Scientist: This site on mRNA interferase mixes hydrophobic side chains with acidic loops, so a binder has to cover greasy surface without stranding charges away from water. The binder is a nanobody, and both chains are numbered sequentially, with no antibody scheme.

The target is: MSKTIKQIPKRGEIWLVDYNYKPKKGKERDLEIESYIKKIRPSVVVSNDAQNEYDEEIIVVPLSSRGLEIIRPHELLIKKNKENGLDDDSKILFNRLRNIEKDTRLGDERIGVVSKEITKEVKEKLKLVLDLED

The starting nanobody is: QVQLVESGGGLVQAGGSLRLSCAASGLTPYTVFVGWFRQAPGKEREFVAAILLGGRTAYADSVKGRFTISRDNSKNTQYLQMNSLKPEDTAVYYCAANLYDGSRGSADIIYWGQGTQVTVSS

Predicted complex (target, then binder):
Amino acid sequence: MSKTIKQIPKRGEIWLVDYNYKPKKGKERDLEIESYIKKIRPSVVVSNDAQNEYDEEIIVVPLSSRGLEIIRPHELLIKKNKENGLDDDSKILFNRLRNIEKDTRLGDERIGVVSKEITKEVKEKLKLVLDLED
Amino acid sequence: QVQLVESGGGLVQAGGSLRLSCAASGLTPYTVFVGWFRQAPGKEREFVAAILLGGRTAYADSVKGRFTISRDNSKNTQYLQMNSLKPEDTAVYYCAANLYDGSRGSADIIYWGQGTQVTVSS
């Protein structure tokens, strides 16, 4: 049986991710869809590319376009640009690092890719959040 | 620009089947779902079925087990197979797509087709 081919996620790419949507029990289907939409976030892939290609789960950090007036130590401001594909300036929320299943939680294709400069900062923020200093 | 065009509606006897099609253009990686809503005379538009991120499907309770949503990405088309149809399924069926917009909130951008009539007679 032929399957639709999805892009394989790579480190530094931004993808839409479904963060654990569970519909409430009941008959209000429109409310269920709206609850689902609120759990969708663009996210940066931070796991290594061997894991990204071969494992069922990858590691991501979500973005938020809210709260930009304050950037906390575990956050990183990222400005929208053509390469990253963001519609709004955002901050990356490293305290919300999470593994997710590719086949059920990830969109079909990437939104964009962060710059080399942002990739370097992502590395430093992960060290901070995970306490990886020498 | 997102554009959605439905087809496949018509008149069918109770217990019968119909297959609806929705040809889509202009979808982006920000697409959160593509699916179907319906509106019967005098009632509010209600959710029927959708294909979500990752290809998962969602259905209204009233159609689970009778309707199946699927897609053919090579044709940018999704289908709603409707089996065991009941008079209560009579409605205008709309194809819909939702695109993410974090700056405006979850419900800001839903694109609608023009609708296709489904009539189920006793």

Colleague: None of these binders has been made or tested, so the structures and binding effects are all predictions.

Scientist: Does L52I+R56Q in the nanobody do anything to binding at all?

Colleague: Yes, it is predicted to strengthen it. In CDR2, Ile52 keeps leucine's contact with target Tyr36 and adds Arg29 and Leu31. Gln56 gives up a salt bridge to target Asp18, but keeps the hydrogen bond to Thr104's backbone and removes a positive charge near Arg105. Either substitution could explain the gain, and this variant becomes the current lead.

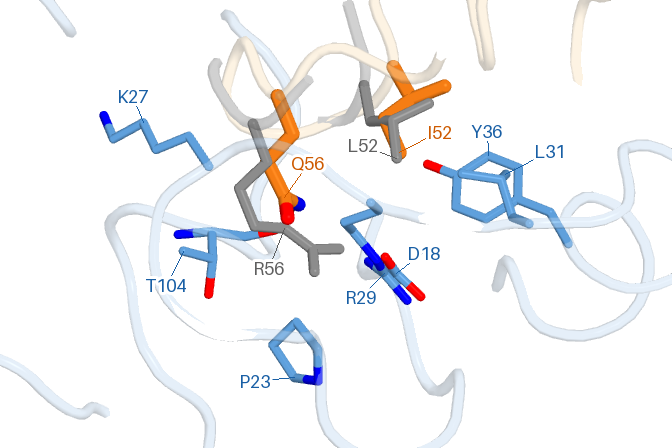
L52I+R56Q, with old side chains gray, new ones orange and target residues blue, including Asp18, Leu31, Tyr36 and Thr104. Dashes in these pictures mark polar contacts in a single prediction; the description keeps to bonds found in a majority of the models.

Scientist: Predict the direction in which Y30N+Y100S shifts affinity.

Colleague: Downward; it likely drops sharply. In CDR1, Tyr30 hydrogen-bonds to the backbone of target Gly85 and Asp87, whereas Asn30 retains only the contact with Ile111. In CDR3, Tyr100 covers target Leu16, Ile40 and Pro42, but serine reaches only Leu16. The binder shifts, perhaps for want of both rings.

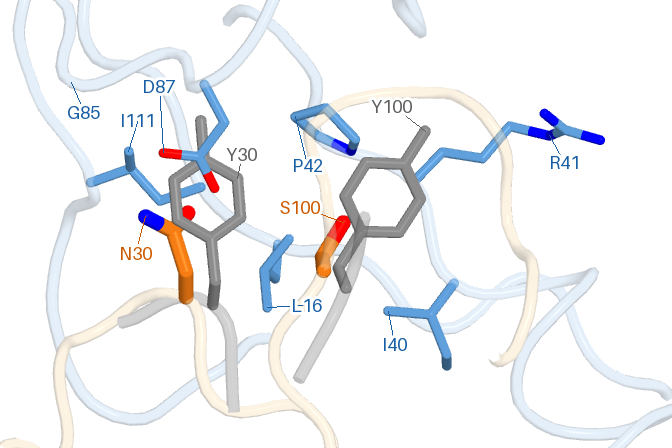
Y30N+Y100S beside target Leu16, Pro42, Gly85 and Ile111.

Scientist: Tell me if F33L+L53A+A107V compromises binding.

Colleague: Yes, predicted binding suffers badly, and no reliable complex emerges. In the current lead, Leu53 nestles among target Leu16, Val17, Asp18, Ile40, Leu106 and Gly107, while binder Phe33 and Ala107 meet the target helix at Ile37. Alanine probably underfills the space around position 53, though the substitutions can't be separated.

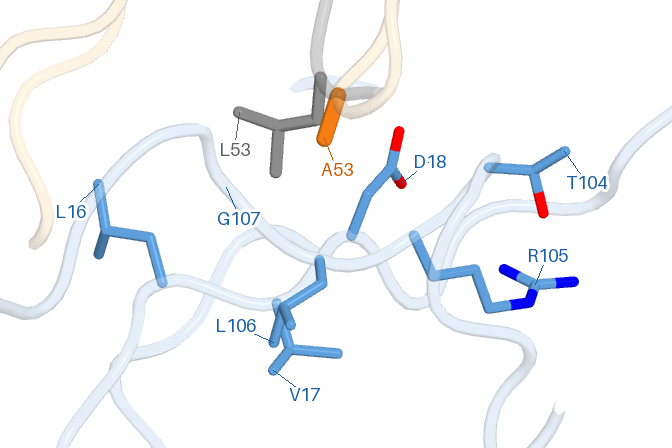
L53A among target Leu16, Val17, Asp18 and Leu106.

Scientist: How does binding shift, if at all, with I52M+I109T?

Colleague: It shifts far downward in the prediction. Ile52 rests against target Arg29, Leu31 and Tyr36, while Ile109 in CDR3 has no stable partner. Flexible methionine may fit less well than branched isoleucine, but the variant's placement is too uncertain to tell.

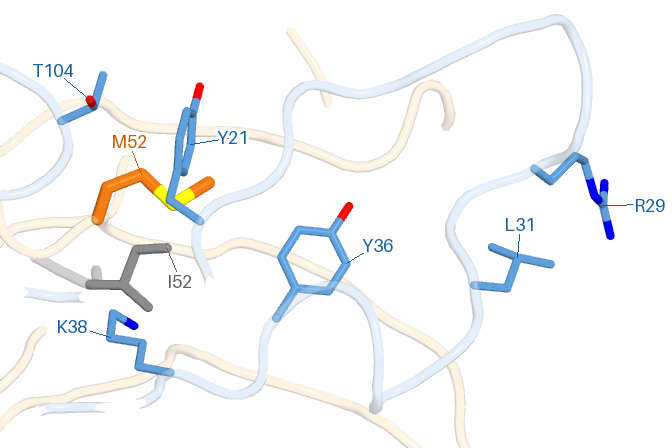
I52M near target Arg29, Leu31 and Tyr36.

Scientist: Does P29F+Q56R affect binding?

Colleague: Yes, it is expected to weaken it greatly, leaving no dependable binding mode. Pro29 in CDR1 lies against target Glu109, Arg110 and Ile111, where phenylalanine may be too bulky. Arg56 also restores the charge that sits near target Arg105 in the starting design.

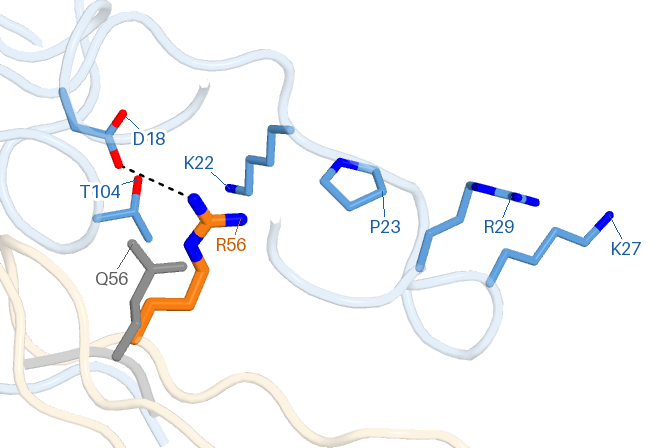
Q56R near target Asp18, Lys27 and Thr104.

Scientist: Which way does L53G+Q56M move affinity?

Colleague: Downward, probably a long way, and the new contacts can't be assigned. Glycine removes Leu53's entire side chain, and methionine lacks the amide that Gln56 offers the backbone of target Thr104.

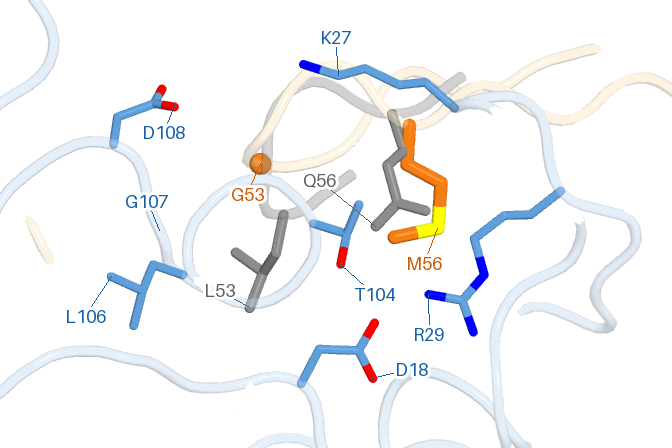
L53G+Q56M laid onto the earlier pose, near target Asp18, Thr104 and Leu106.

Scientist: Does L53A+Y100F compromise binding?

Colleague: Yes, severely by prediction, with no convincing docked arrangement. Both binder positions normally touch target Leu16 and Ile40. Phenylalanine removes only a hydroxyl, so I suspect the shortened side chain at 53, but Y100F may contribute.

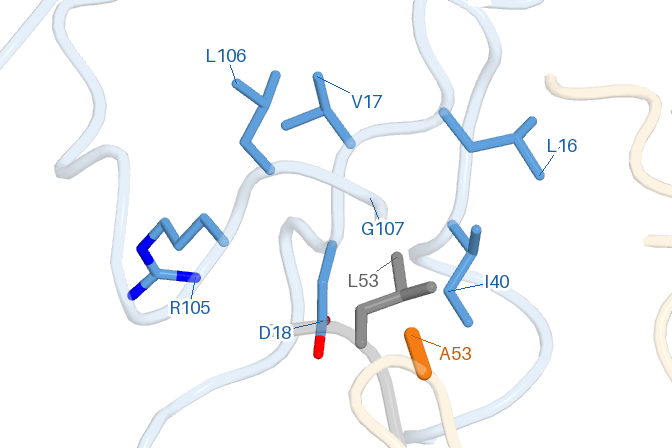
L53A beside target Leu16, Ile40 and Leu106.

Scientist: Can you tell me how binding shifts with P29T+Y100W?

Colleague: Computed binding falls steeply, and the geometry is unresolved. Threonine removes proline's backbone constraint beside target Ile111, and tryptophan may be too large for tyrosine's place against target Leu16 and Pro42.

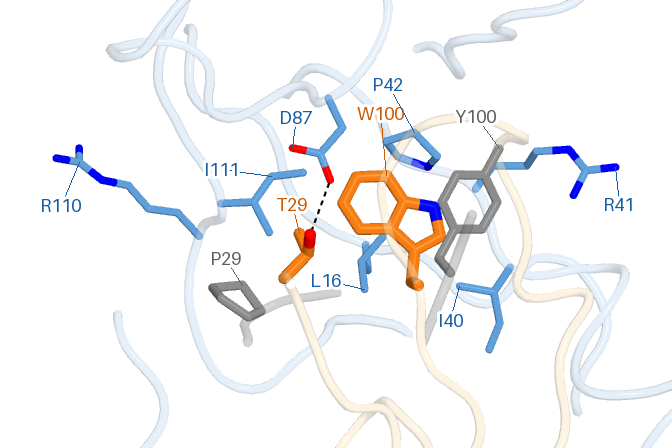
P29T+Y100W with target Leu16, Pro42, Arg110 and Ile111.

Scientist: Does V32Q+L53Y make any difference?

Colleague: Yes, modelled binding is much weaker, with no trustworthy structure. Glutamine puts a polar group where Val32 in CDR1 meets target Tyr36 and Ile40, and tyrosine may overfill the space that binder Leu53 occupies.

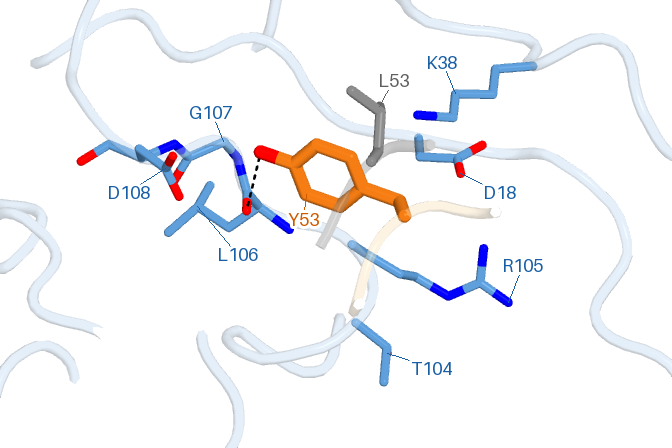
L53Y near target Asp18, Leu106 and Gly107.

Scientist: Predict which way D101S+S106L shifts affinity.

Colleague: Upward; affinity likely rises. In CDR3, Ser101 removes a negative charge beside target Asp88. Leu106 reaches target Ile37 and Lys38, where serine has no lasting contact. Less repulsion and more hydrophobic contact plausibly outweigh a lost salt bridge between binder Lys64 and target Asp30. Both substitutions join the current lead.

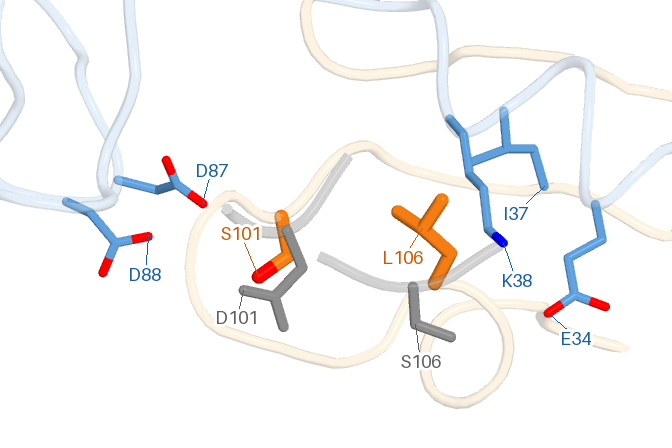
D101S+S106L with target Ile37, Lys38, Asp87 and Asp88.

Scientist: Tell me if P29K+N98A+S103A compromises binding.

Colleague: It doesn't; it is predicted to strengthen it. Lys29 keeps contact with target Glu109 and Ile111 and adds a hydrogen bond to the latter's backbone. Its charge may also suit that acidic neighborhood. Ala98 still touches target Ile37, and Ala103 trades hydrogen bonds to target Asp88 for packing against Asp87 and Asp88. None earns sole credit, and all three enter the current lead.

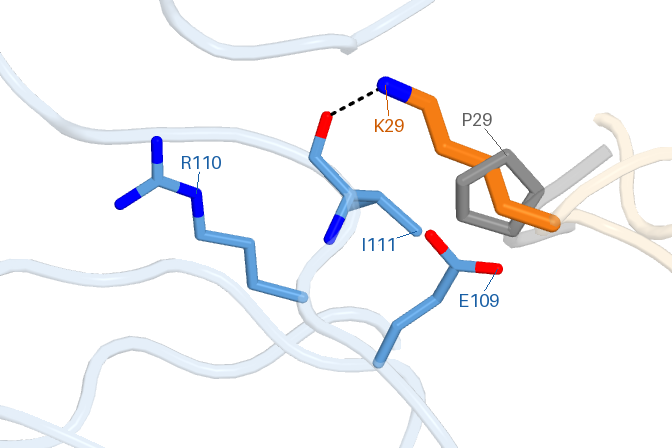
P29K beside target Glu109, Arg110 and Ile111.

Scientist: How does binding shift, if at all, with F33Q+I52K?

Colleague: It is predicted to drop a great deal. Gln33 loses phenylalanine's contacts with target Leu31, Ile33 and Tyr36. Lys52 leaves target Tyr36 and only grazes Asp18 and Asn20, and the binder repositions. Polar side chains seem poorly suited to this hydrophobic patch.

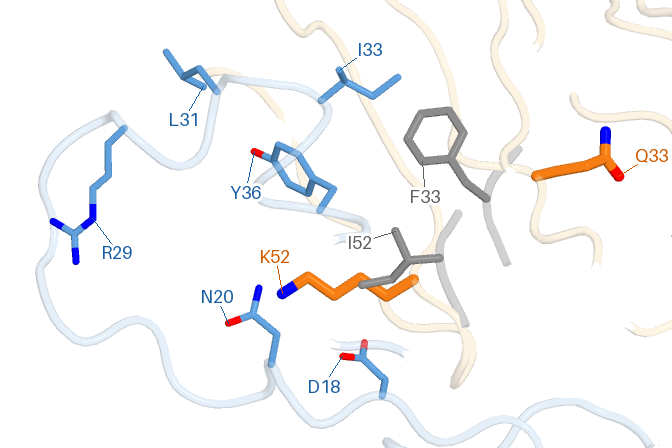
F33Q+I52K with target Asp18, Leu31, Ile33 and Tyr36.

Scientist: Does G54M+Q56N+Y100I do anything to binding?

Colleague: Yes, it weakens predicted binding greatly. Met54 gains contacts along target Asp103 to Gly107 but loses glycine's backbone hydrogen bond to Lys6. The shorter Asn56 loses its bond to target Thr104, and Ile100 touches target Leu16 and Ile40 but misses Pro42. The binder moves, so the added bulk may displace it.

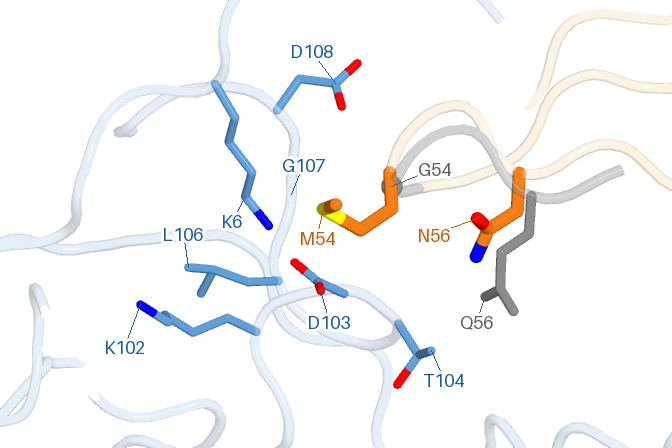
G54M+Q56N near target Lys6, Asp103 and Thr104.

Scientist: In which direction does Y100V+L106I shift affinity?

Colleague: Downward, likely by a lot. Val100 keeps target Leu16 but loses Pro42, and Ile106 lacks leucine's hold on target Glu34, Ile37 and Lys38. Both replacements are hydrophobic, which suggests that reach and shape matter here.

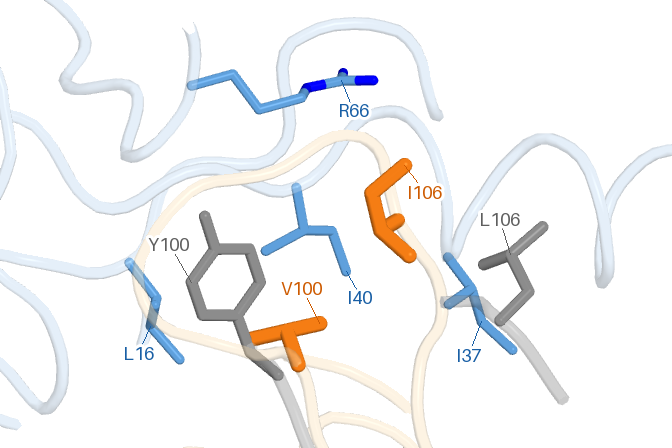
Y100V+L106I, with the old binder laid onto the new pose, near target Leu16, Ile37 and Ile40.

Scientist: Is binding compromised by Y59W+Y100D?

Colleague: Yes, heavily, according to the prediction. Either ring at CDR2 position 59 only brushes target Glu28 to Asp30. Asp100 loses target Pro42 and brings a charge against Leu16, while binder Ser101 and Gly102 lose their hydrogen bonds to the target. That makes Y100D the likelier cause.

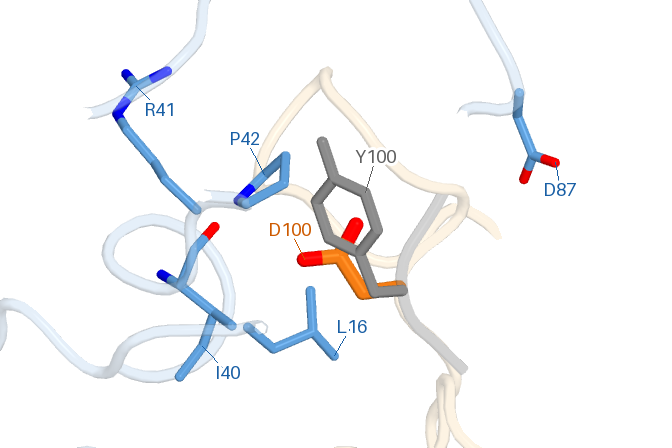
Y100D beside target Leu16, Pro42 and Asp87.

Scientist: Could you tell me how binding shifts with G55A+S101E?

Colleague: Expected binding shifts sharply downward. Position 55 makes no consistent contact either way. Glu101 loses serine's hydrogen bond to target Asp87, and binder Gly102 and Ala103 also let go of that residue. Repulsion from this acidic loop is plausible, though alanine could also strain CDR2.

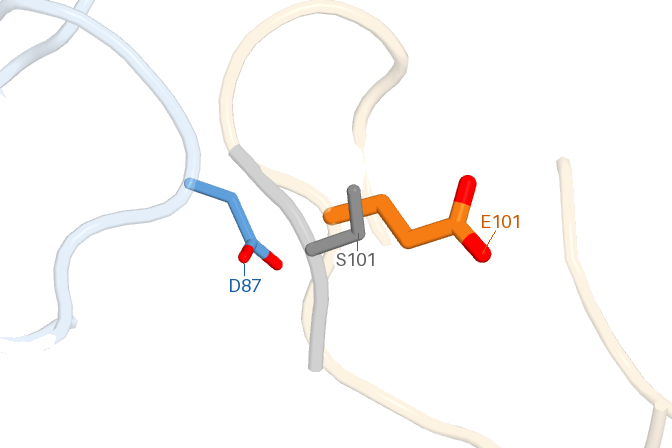
S101E near target Asp87.

Scientist: Does F33W+S101G+A103M change binding at all?

Colleague: Yes, it is predicted to weaken it. Trp33 keeps target Ile33 and Tyr36 but loses Leu31, and Gly101 gives up the hydrogen bond to target Asp87. Met103 adds contacts with target Ser65 and Arg66, apparently without compensating.

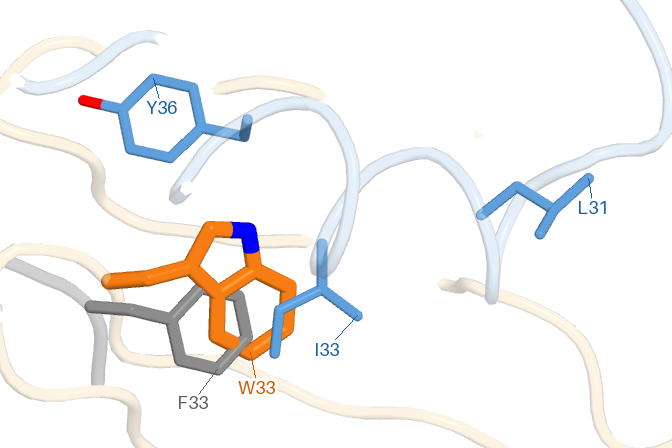
F33W against target Leu31, Ile33 and Tyr36.

Scientist: Predict the direction for L53H+A103G.

Colleague: Downward; affinity likely drops. His53 hydrogen-bonds to the backbone of target Leu16 and Gly107 but loses contact with Val17. Gly103 swaps its packing for a backbone bond to target Asp88. Binder Val32 and Gln56 also lose hydrogen bonds, so the new polar contacts may come at the expense of the surrounding fit.

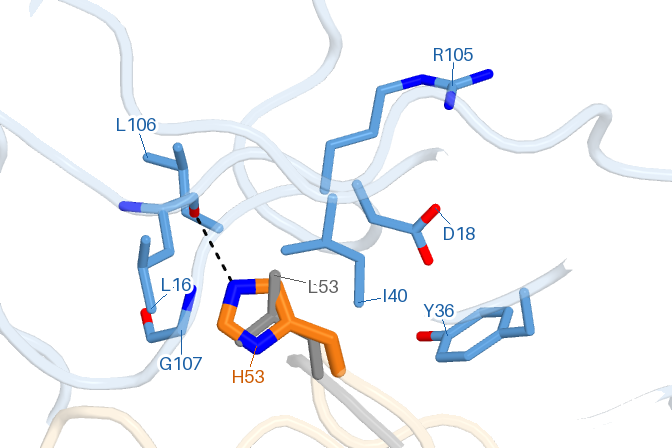
L53H among target Leu16, Asp18, Ile40 and Gly107.

Scientist: Which design comes out best overall?

Colleague: The one carrying P29K+L52I+R56Q+N98A+D101S+S103A+S106L. Its predicted binding is far better than the starting nanobody's, and its interface is modelled with confidence.

Its sequence is: QVQLVESGGGLVQAGGSLRLSCAASGLTKYTVFVGWFRQAPGKEREFVAAIILGGQTAYADSVKGRFTISRDNSKNTQYLQMNSLKPEDTAVYYCAAALYSGARGLADIIYWGQGTQVTVSS

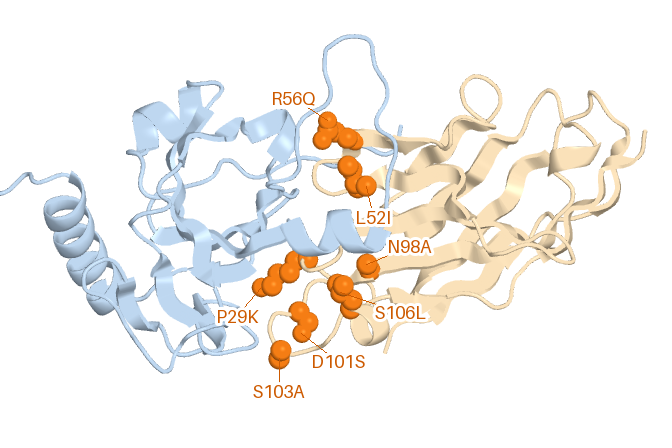
The whole final complex, with the target pale blue, the binder pale orange and side chains that differ from the start as orange spheres.

Scientist: So what does this target want from a binder?

Colleague: The predictions favor closely fitted hydrophobic side chains, though every variant combines substitutions, so individual preferences are inferences. Binder Leu53 and Tyr100 cover the strands around target Leu16. Binder Phe33 and Ile52 meet target Tyr36, and binder Leu106 lies on the same helix at target Ile37.

Around that core, they favor hydrogen bonds to the target's backbone from Lys29, Tyr30 and Gln56, with glycine kept at 54. Small, uncharged Ser101 and Ala103 suit the target's Asp87 and Asp88 loop.

They disfavor acidic residues at binder positions 100 and 101, polar ones at 33 and 52, and shrinking or enlarging Leu53 or Tyr100. Even a swap between similar hydrophobic residues deserves caution, because the fit appears to depend on shape.